Client: What surface does this nanobody cover on its target, lachrymatory factor synthase from Rosales?

The target sequence: MDQNVAKWEGKVSARLVKSTVDQIWPLFTDFLNIHKWFPGVETCYGVHGNNGEPGCIRFCKVSATASNNDVARPEMDEASGWAKERIIAVDHDEHSLTYQILENNLGFESYVATVKIIPASGEDGPRGCTVEWSFTVDPIEGWTLDALLRHYDQCLQLTLNKMEASLENLE

The starting nanobody: EVQLVESGGGLVQTGDSLRLSCAASGSILIFSVMAWFRQAPGKQRELVARVIMIAKPTYADFAKVRFTISRDTAKQTVYLQMSSLRPEDTAVYYCAVRENGRDYWGQGTQVTVSS

Backbone model:
């Protein structure tokens, strides 16, 4: 691979028609609880700093254990991934959170990402929002940017569906 | 739901090479674990190799030198390249995916290595 190849830049977005920025933003700033929403992350906990603030570091583990299954599946337990991620910046006025991967075994290098939540406007009134998830990363061998974006879009859609379902159950 | 279909097994001679393929249907998340297992007659199913995205693969000791796991992300397909095959490699080879704490298994493909 040519070491001077430009970084990949990507952006995916999804519209929520039922949830407002004020409902969704706190779920993303609850940085240490992203595993409640993000598919494939089974555990997440803090290793440095205060939750939701710049400098906070979370350790996320991709599904490493089948302890919740009825039958023991020890042969798959060694197949786990992980990442340490640090908040670089939080803007509560613009509803923007930028984070970076410090270390991981998933193959990401020079990864920085931003989640931004944009309030709905126009004819439908104040309901709804758009969530944008953007990143920069070094090109990943064996992948294409288009394939990575398709997977990111899937993860975003699943995350937001789960968040909205949870919000609908609050009464 | 993920469905897995293995192919590429067969009868080969000692020293031959063989490439197994596992095609996944449905969407697979980028953080899913993909793996190959094998089960010889009368033995327990054992790990051959596994990979998460582009992370460096993990191999069982018997596979470290002779086998290579790889993937084609566009086709959602994982491969097991086997070289320098020996009779003790005779087994049914299974593809597996772990996603969101659930394990999905293929039907298996028979590999038979004759003396």
């Amino acid at each position: 691979m040519d070491q001077n190849v430009a970084k990949w830049e990507g952006k995916v977005s999804a519209r929520l028609v039922k949830s407002t920025v004020d409902q969704i933003w706190p779920l993303f700033t609850d940085f240490l609880n992203i595993h409640k929403w993000f598919p494939g992350v089974e555990t997440c906990y803090g290793v440095h700093g205060n939750n939701g603030e710049p400098g906070c570091i979370r350790f996320c583990k991709v599904s490493a254990t089948a302890s919740n299954n009825d039958v023991a599946r020890p042969e798959m337990d060694e197949a786990s991934g992980w990442a340490k991620e640090r908040i670089i910046a939080v803007d509560h006025d613009e509803h923007s959170l930028t984070y970076q991967i410090l270390e991981n075994n998933l193959g990401f290098e020079s990864y920085v990402a931003t989640v931004k939540i944009i309030p709905a406007s126009g004819e439908d009134g104040p309901r709804g929002c758009t969530v944008e998830w953007s990143f920069t990363v070094d090109p990943i061998e064996g992948w294409t940017l288009d394939a990575l974006l398709r997977h990111y879009d899937q993860c975003l859609q699943l995350t937001l569906n789960k968040m909205e379902a949870s919000l609908e159950n609050l009464e | 739901e993920v469905q897995l279909v293995e192919s590429g097994g067969g009868l080969v001679q000692t020293g031959d090479s063989l490439r197994l393929s596992c095609a996944a249907s449905g969407s697979i998340l980028i953080f899913s674990v993909m793996a190959w297992f094998r089960q010889a007659p009368g033995k327990q199913r054992e790990l051959v190799a596994r990979v998460i995205m582009i992370a460096k693969p993990t191999y069982a000791d018997f596979a470290k030198v002779r086998f290579t796991i790889s993937r084609d992300t566009a086709k959602q397909t994982v491969y097991l390249q086997m070289s320098s095959l020996r009779p003790e490699d005779t087994a049914v080879y299974y593809c597996a995916v772990r996603e969101n704490g659930r394990d999905y298994w293929g039907q298996g493909t028979q590999v038979t290595v004759s003396s």

Consultant: It covers one face of a helix and the neighboring loops and strands, a mix of hydrophobic and polar groups. All structures and outcomes here are computational predictions, not measurements, and await laboratory testing. Numbering is sequential along each chain, and every swap is in the nanobody.

Client: How does the first round go, with p.Ile54Asn and p.Thr58Phe in CDR2?

Consultant: It ranks higher and becomes the template, the best design so far. Ile54 lay against target Leu106, Gly107, Ile140 and Trp143; Asn54 hydrogen-bonds to Trp143 and the backbones of Leu106 and Glu141. Position 58 gains contact with target Ala79. The pose also moves, and neither swap can take sole credit.

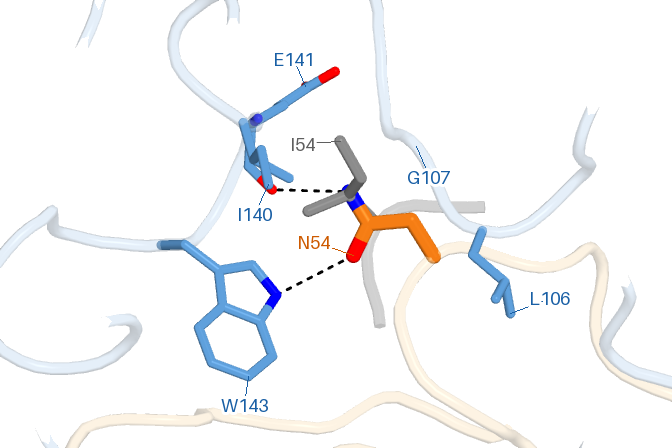
The p.Ile54Asn swap near target Leu106, Glu141 and Trp143, with the old side chain gray, the new orange and target residues blue. In every panel, a dashed line is a polar contact in that particular model; some don't hold up in repeat predictions, and the text doesn't count them.

Client: What about p.Ile52Leu in CDR2, with p.Arg98Tyr and p.Asp103His in CDR3?

Consultant: Predicted binding is improved, and all three stay. Leu52 keeps target Val62 and adds Leu106, perhaps fitting these greasy neighbors better. Position 98 trades a hydrogen bond to target Thr65's backbone for packing on Ala66. Neither residue at 103 makes lasting contact.

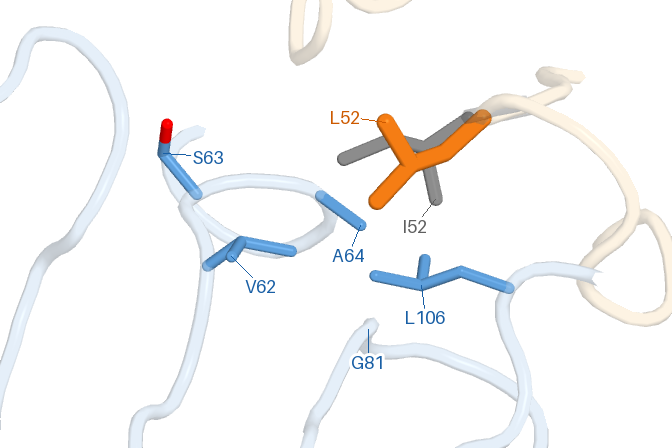
The p.Ile52Leu swap beside target Val62 and Leu106.

Client: And p.Leu29Ile in CDR1, with p.Leu52Lys and p.Phe58Val?

Consultant: These are predicted to destabilize the complex severely, so the template stands. No reliable pose emerges. Leu29 had rested against target Pro39, Gln154, Cys155 and Leu158, while Phe58 only grazed Ala79. Placing lysine's charge beside target Val62 and Leu106 is one plausible cost.

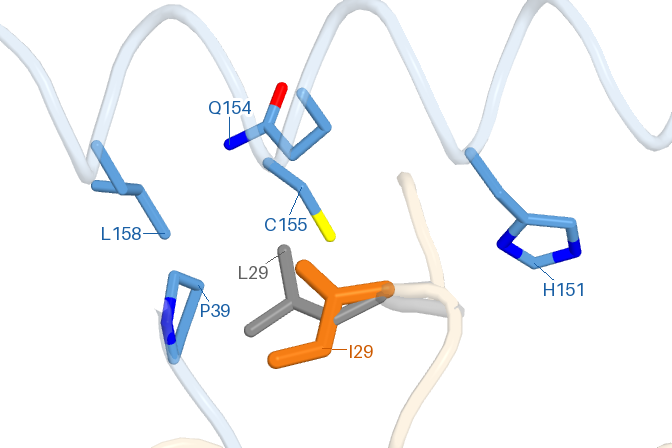
The p.Leu29Ile swap laid onto the template's pose, near target Pro39, Gln154 and Leu158.

Client: What comes of p.Met53Phe and p.Lys56Asn in CDR2?

Consultant: The pair ranks far lower and is dropped. Flexible Met53 nestled against target Leu106, Phe108 and Trp143, where a rigid ring may not fit; Lys56 only brushed target Glu78. The variant's placement is too uncertain to show new contacts.

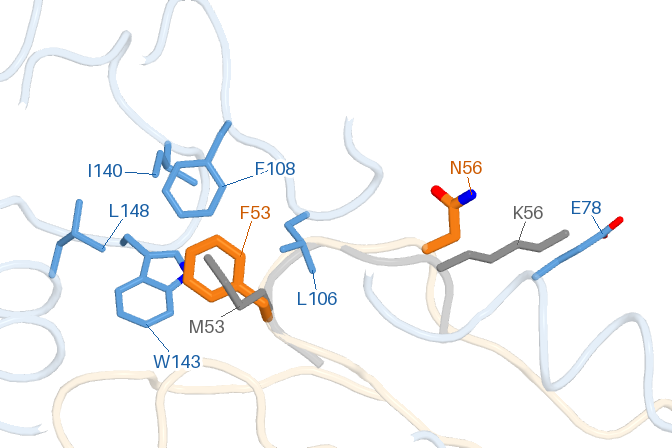
The p.Met53Phe and p.Lys56Asn swaps, with target Glu78, Leu106, Phe108 and Trp143.

Client: How about p.Ala55Val alone, in CDR2?

Consultant: It is predicted to bind more tightly and joins the template. Ala55 touched target Asn105 and made a backbone hydrogen bond with it. Val55 gives up that bond but reaches Ala79, Ser80, Asn105 and Leu106, suggesting that its two extra methyl groups fill spare room.

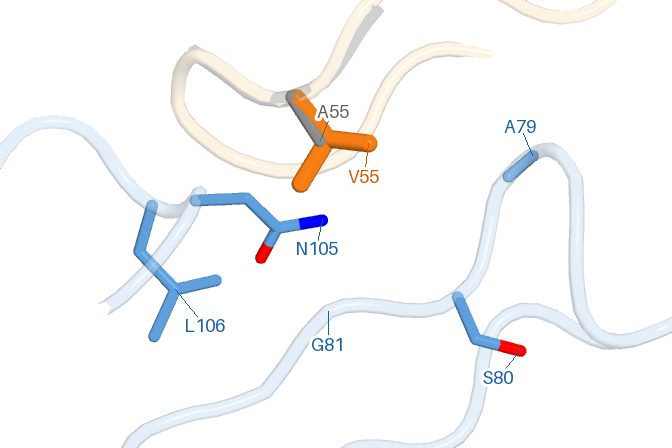
The p.Ala55Val swap among target Ala79, Ser80, Asn105 and Leu106.

Client: And p.Ser32Pro in CDR1?

Consultant: That is far inferior by the score, and the template holds. Neither residue steadily touches the target, but nanobody Ser27, Ile30 and Phe31 lose contact with target Gln154, Trp143 and Val41, respectively. Proline restricts the backbone and may shift this version of the loop.

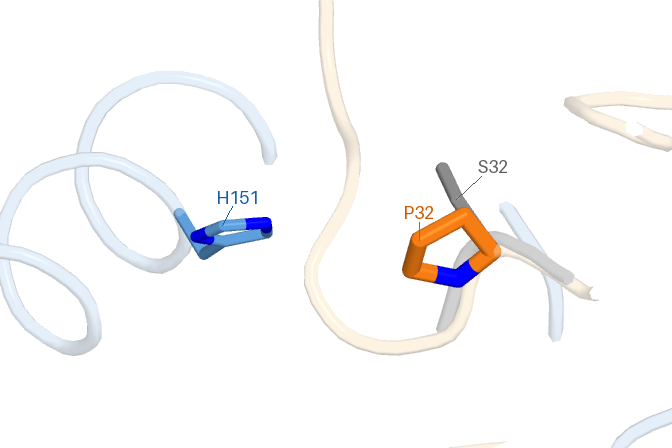
The p.Ser32Pro swap, shown with target His151.

Client: Suppose p.Ser32Pro comes with p.Val33Thr in CDR1 and p.Glu99Ser in CDR3?

Consultant: The trio is predicted to stabilize the complex and is carried forward. Thr33 keeps valine's packing on target Ala64, and its hydroxyl allows a hydrogen bond to that residue's backbone. Positions 32 and 99 have no lasting contacts before or after. Proline's effect apparently depends on its companions, whose contributions cannot be separated.

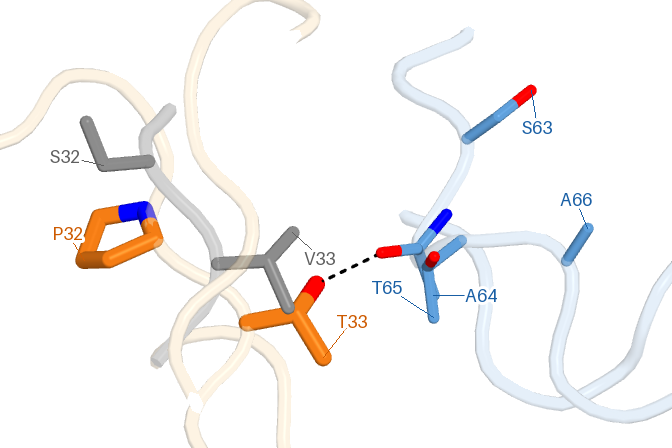
The p.Val33Thr and p.Ser32Pro swaps near target Ala64 and Thr65.

Client: What happens with p.Ile30Asn and p.Thr33Gln in CDR1, plus p.Arg50Leu in CDR2?

Consultant: Predicted binding is sharply reduced, and none is kept. There is no trustworthy pose. Ile30 sat against target Pro39, His151, Gln154, Cys155 and Leu158, a largely nonpolar patch that probably suits asparagine poorly. Glutamine may be too long for threonine's bond to target Ala64; Arg50 hardly touched the target.

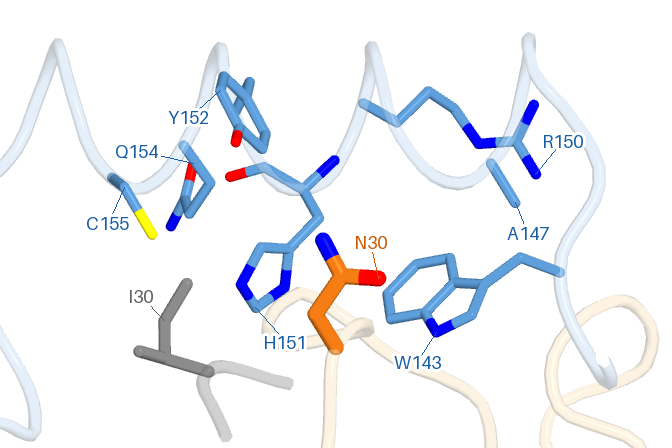
The p.Ile30Asn swap laid onto the template's pose, near target His151, Gln154 and Cys155.

Client: And p.Asn54Ser with p.Ser99Asp?

Consultant: This variant ranks much lower and is set aside. Ser54 retains target Leu106 but loses Gly107 and the hydrogen bond to Glu141's backbone, perhaps being too short. Position 99 still has no steady partner, though its added charge could matter.

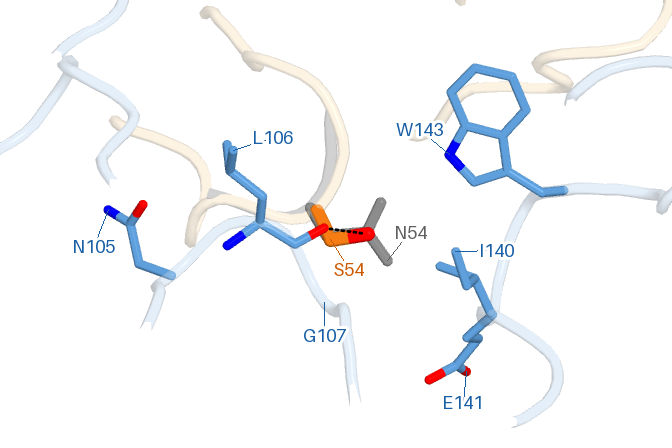
The p.Asn54Ser swap near target Leu106, Gly107 and Glu141.

Client: What about p.Leu52Lys, p.Asn54Asp and p.Tyr98Ile together?

Consultant: They are predicted to destabilize the complex greatly, and the template remains. No dependable pose is found. In the template, Leu52 now touches target Ala64 and Ser80, and Tyr98 touches Ala64 and Thr65. Aspartate lacks asparagine's side-chain hydrogen-bond donor and would bring negative charge near target Glu141, one possible cause.

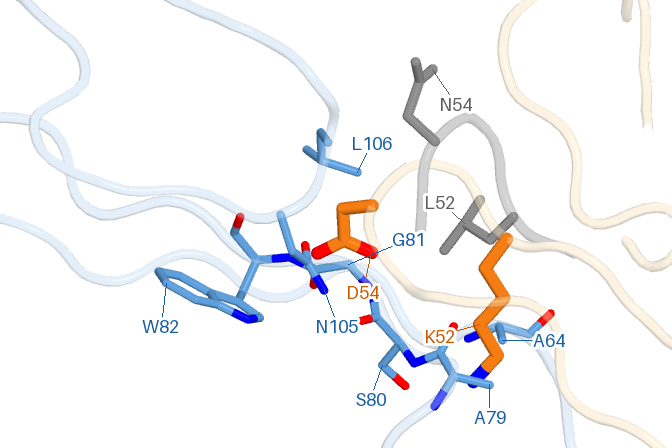
The p.Leu52Lys and p.Asn54Asp swaps laid onto the template's pose, near target Ala64, Ser80 and Leu106.

Client: How does p.Ile30Leu fare by itself?

Consultant: It is predicted to bind far more weakly, so isoleucine stays. Leu30 keeps target His151 and Cys155 but exchanges Pro39, Gln154 and Leu158 for Phe38 and Tyr152. Nanobody Ile28 also loses target Arg150 and Gln154. The two side chains are isomers, so shape probably matters here.

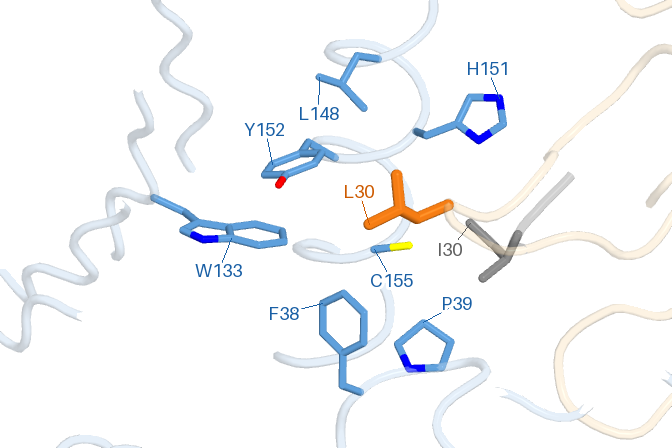
The p.Ile30Leu swap among target Phe38, Pro39, His151, Tyr152 and Cys155.

Client: And p.Ile30Val?

Consultant: Predicted binding is essentially unchanged, and the template keeps Ile30. Valine touches the same target residues. Like isoleucine, and unlike leucine, it branches at the beta carbon, next to the backbone, which may be what this patch accommodates.

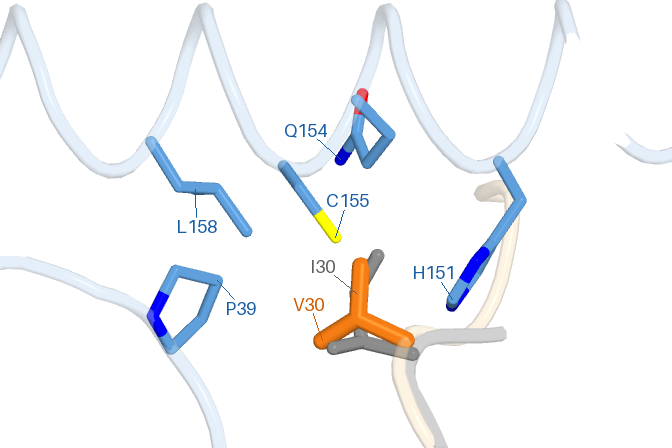
The p.Ile30Val swap against target Pro39, His151, Gln154, Cys155 and Leu158.

Client: What of p.Arg50Tyr, p.Leu52Ala and p.Val55Arg, all in CDR2?

Consultant: By the score they are far inferior, and they are discarded. The pose is unresolved. Alanine may leave a gap at target Ala64 and Ser80, while arginine may crowd valine's place at Ala79, Ser80 and Asn105. Arg50 had only glancing contacts.

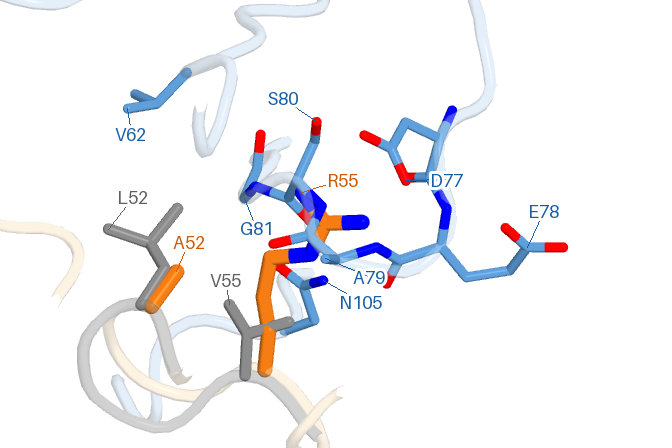
The p.Val55Arg and p.Leu52Ala swaps laid onto the template's pose, near target Ala79, Ser80 and Asn105.

Client: And p.Leu29Phe and p.Phe58Thr, with p.Asn100Pro in CDR3?

Consultant: The combination ranks lower and is not adopted. Phe29 meets target Gln154 but lacks Leu29's backbone hydrogen bond to His151. Pro100, which has no hydrogen-bond donor, packs on target Pro39 and Gly40 without Asn100's bond to the Gly40 backbone. Thr58 reaches target Met76 and Glu78 as the pose shifts. The lost bonds may outweigh the new packing.

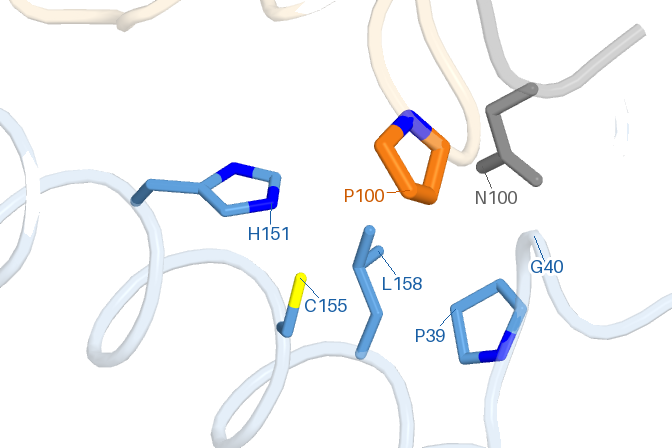
The p.Asn100Pro swap beside target Pro39 and Gly40.

Client: How do p.Phe31Tyr in CDR1, p.Phe58Leu and p.Tyr98Trp do?

Consultant: Predicted binding is greatly reduced, leaving the template in place. Phe31 lay against target Phe38 and Val62; Tyr31 meets His151 instead, perhaps because its hydroxyl suits that hydrophobic spot poorly. Trp98 only skims target Ser63 and Thr65, Leu58 contacts Ala79, and nanobody backbone bonds to target Gly142 disappear, as does Thr33's bond to Ala64.

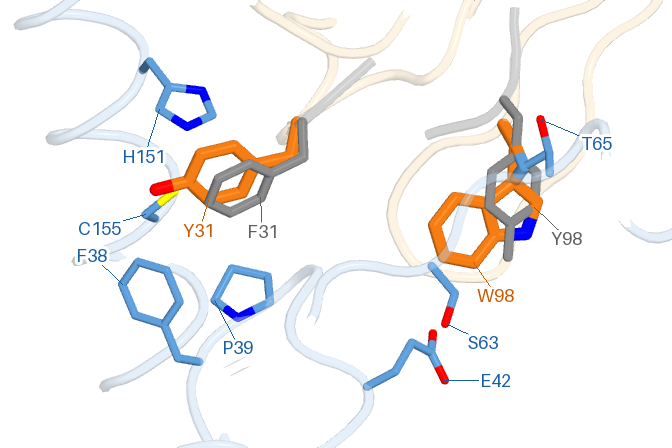
The p.Phe31Tyr and p.Tyr98Trp swaps, with target Phe38, Ser63, Thr65 and His151.

Client: And p.Thr33Asp alone?

Consultant: It ranks far lower, so threonine stays. Asp33 replaces the hydrogen bond to target Ala64 with bonds to Thr65, but the pose moves, and nanobody Ile28 and Ile30 lose some of their partners. New hydrogen bonds may not repay that displacement or the cost of stripping water from a charge.

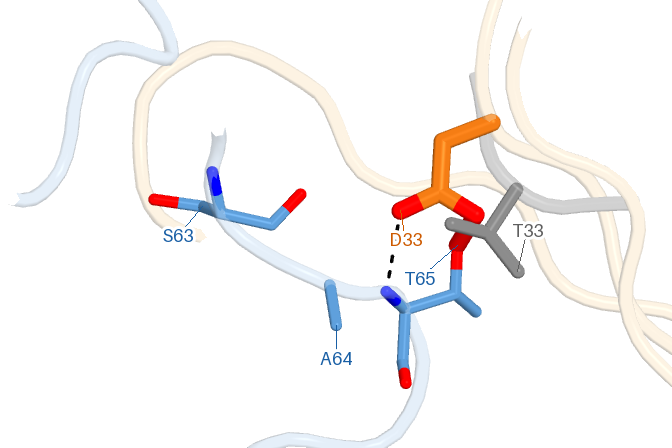
The p.Thr33Asp swap beside target Ser63, Ala64 and Thr65.

Client: What about p.Ile30Phe, p.Val55Leu and p.Phe58Tyr?

Consultant: The variant is predicted to bind much more weakly and is not kept. It has no convincing pose. Larger side chains may overfill Ile30's site on the target helix and Val55's site by target Ser80. Phe58 had scarcely reached target Ala79.

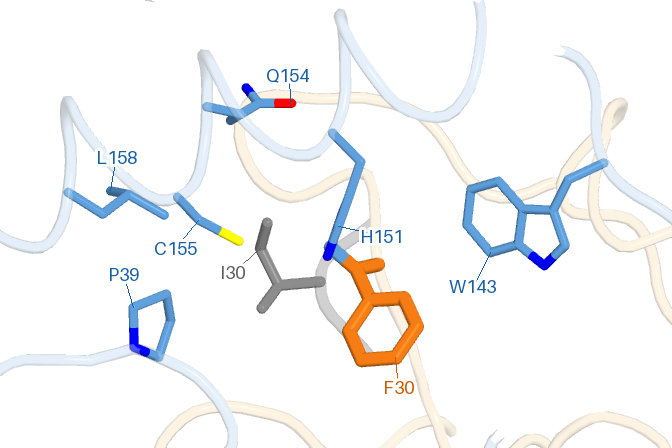
The p.Ile30Phe swap laid onto the template's pose, near target Pro39, His151 and Leu158.

Client: Which design is best overall?

Consultant: The template from round seven, which ranks far higher than the start and has a confidently predicted interface. It carries p.Ser32Pro, p.Val33Thr, p.Ile52Leu, p.Ile54Asn, p.Ala55Val, p.Thr58Phe, p.Arg98Tyr, p.Glu99Ser and p.Asp103His.

Its sequence: EVQLVESGGGLVQTGDSLRLSCAASGSILIFPTMAWFRQAPGKQRELVARVLMNVKPFYADFAKVRFTISRDTAKQTVYLQMSSLRPEDTAVYYCAVYSNGRHYWGQGTQVTVSS

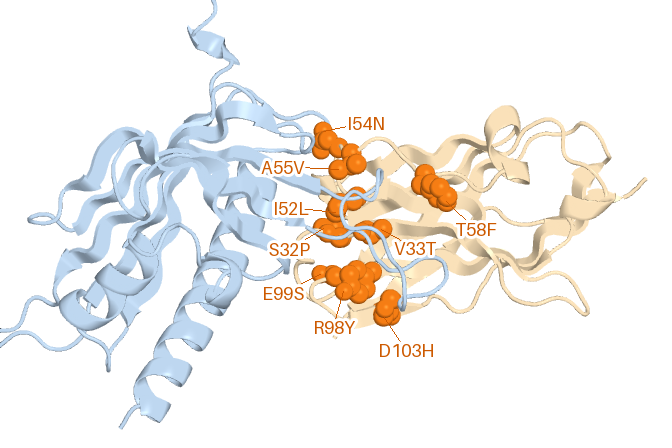
The whole final complex, with the target pale blue, the nanobody pale orange and side chains that differ from the start as orange spheres.

Client: So what does this target want from a binder?

Consultant: The predictions favor closely fitting hydrophobic side chains alongside neutral groups that hydrogen-bond to the target's loop backbones. In CDR1, that means isoleucine or valine at 30 against the helix around target His151, Phe31 against Phe38 and Val62, and Thr33 bonding to Ala64. In CDR2, they favor valine at 55 by target Ser80, with Leu52 at Ala64, Met53 at Trp143 and Asn54 bonding to Glu141. Nanobody Thr73 and Ala74 hold target Gly142 from the framework, while CDR3's Tyr98 and Asn100 meet target Thr65 and Gly40.

The clearest things to avoid are leucine at 30, aspartate at 33, and proline at 32 without its accompanying swaps. Charges at 52, 54 and 55 and rings at 30 and 53 also look unfavorable, though that evidence comes only from combined swaps.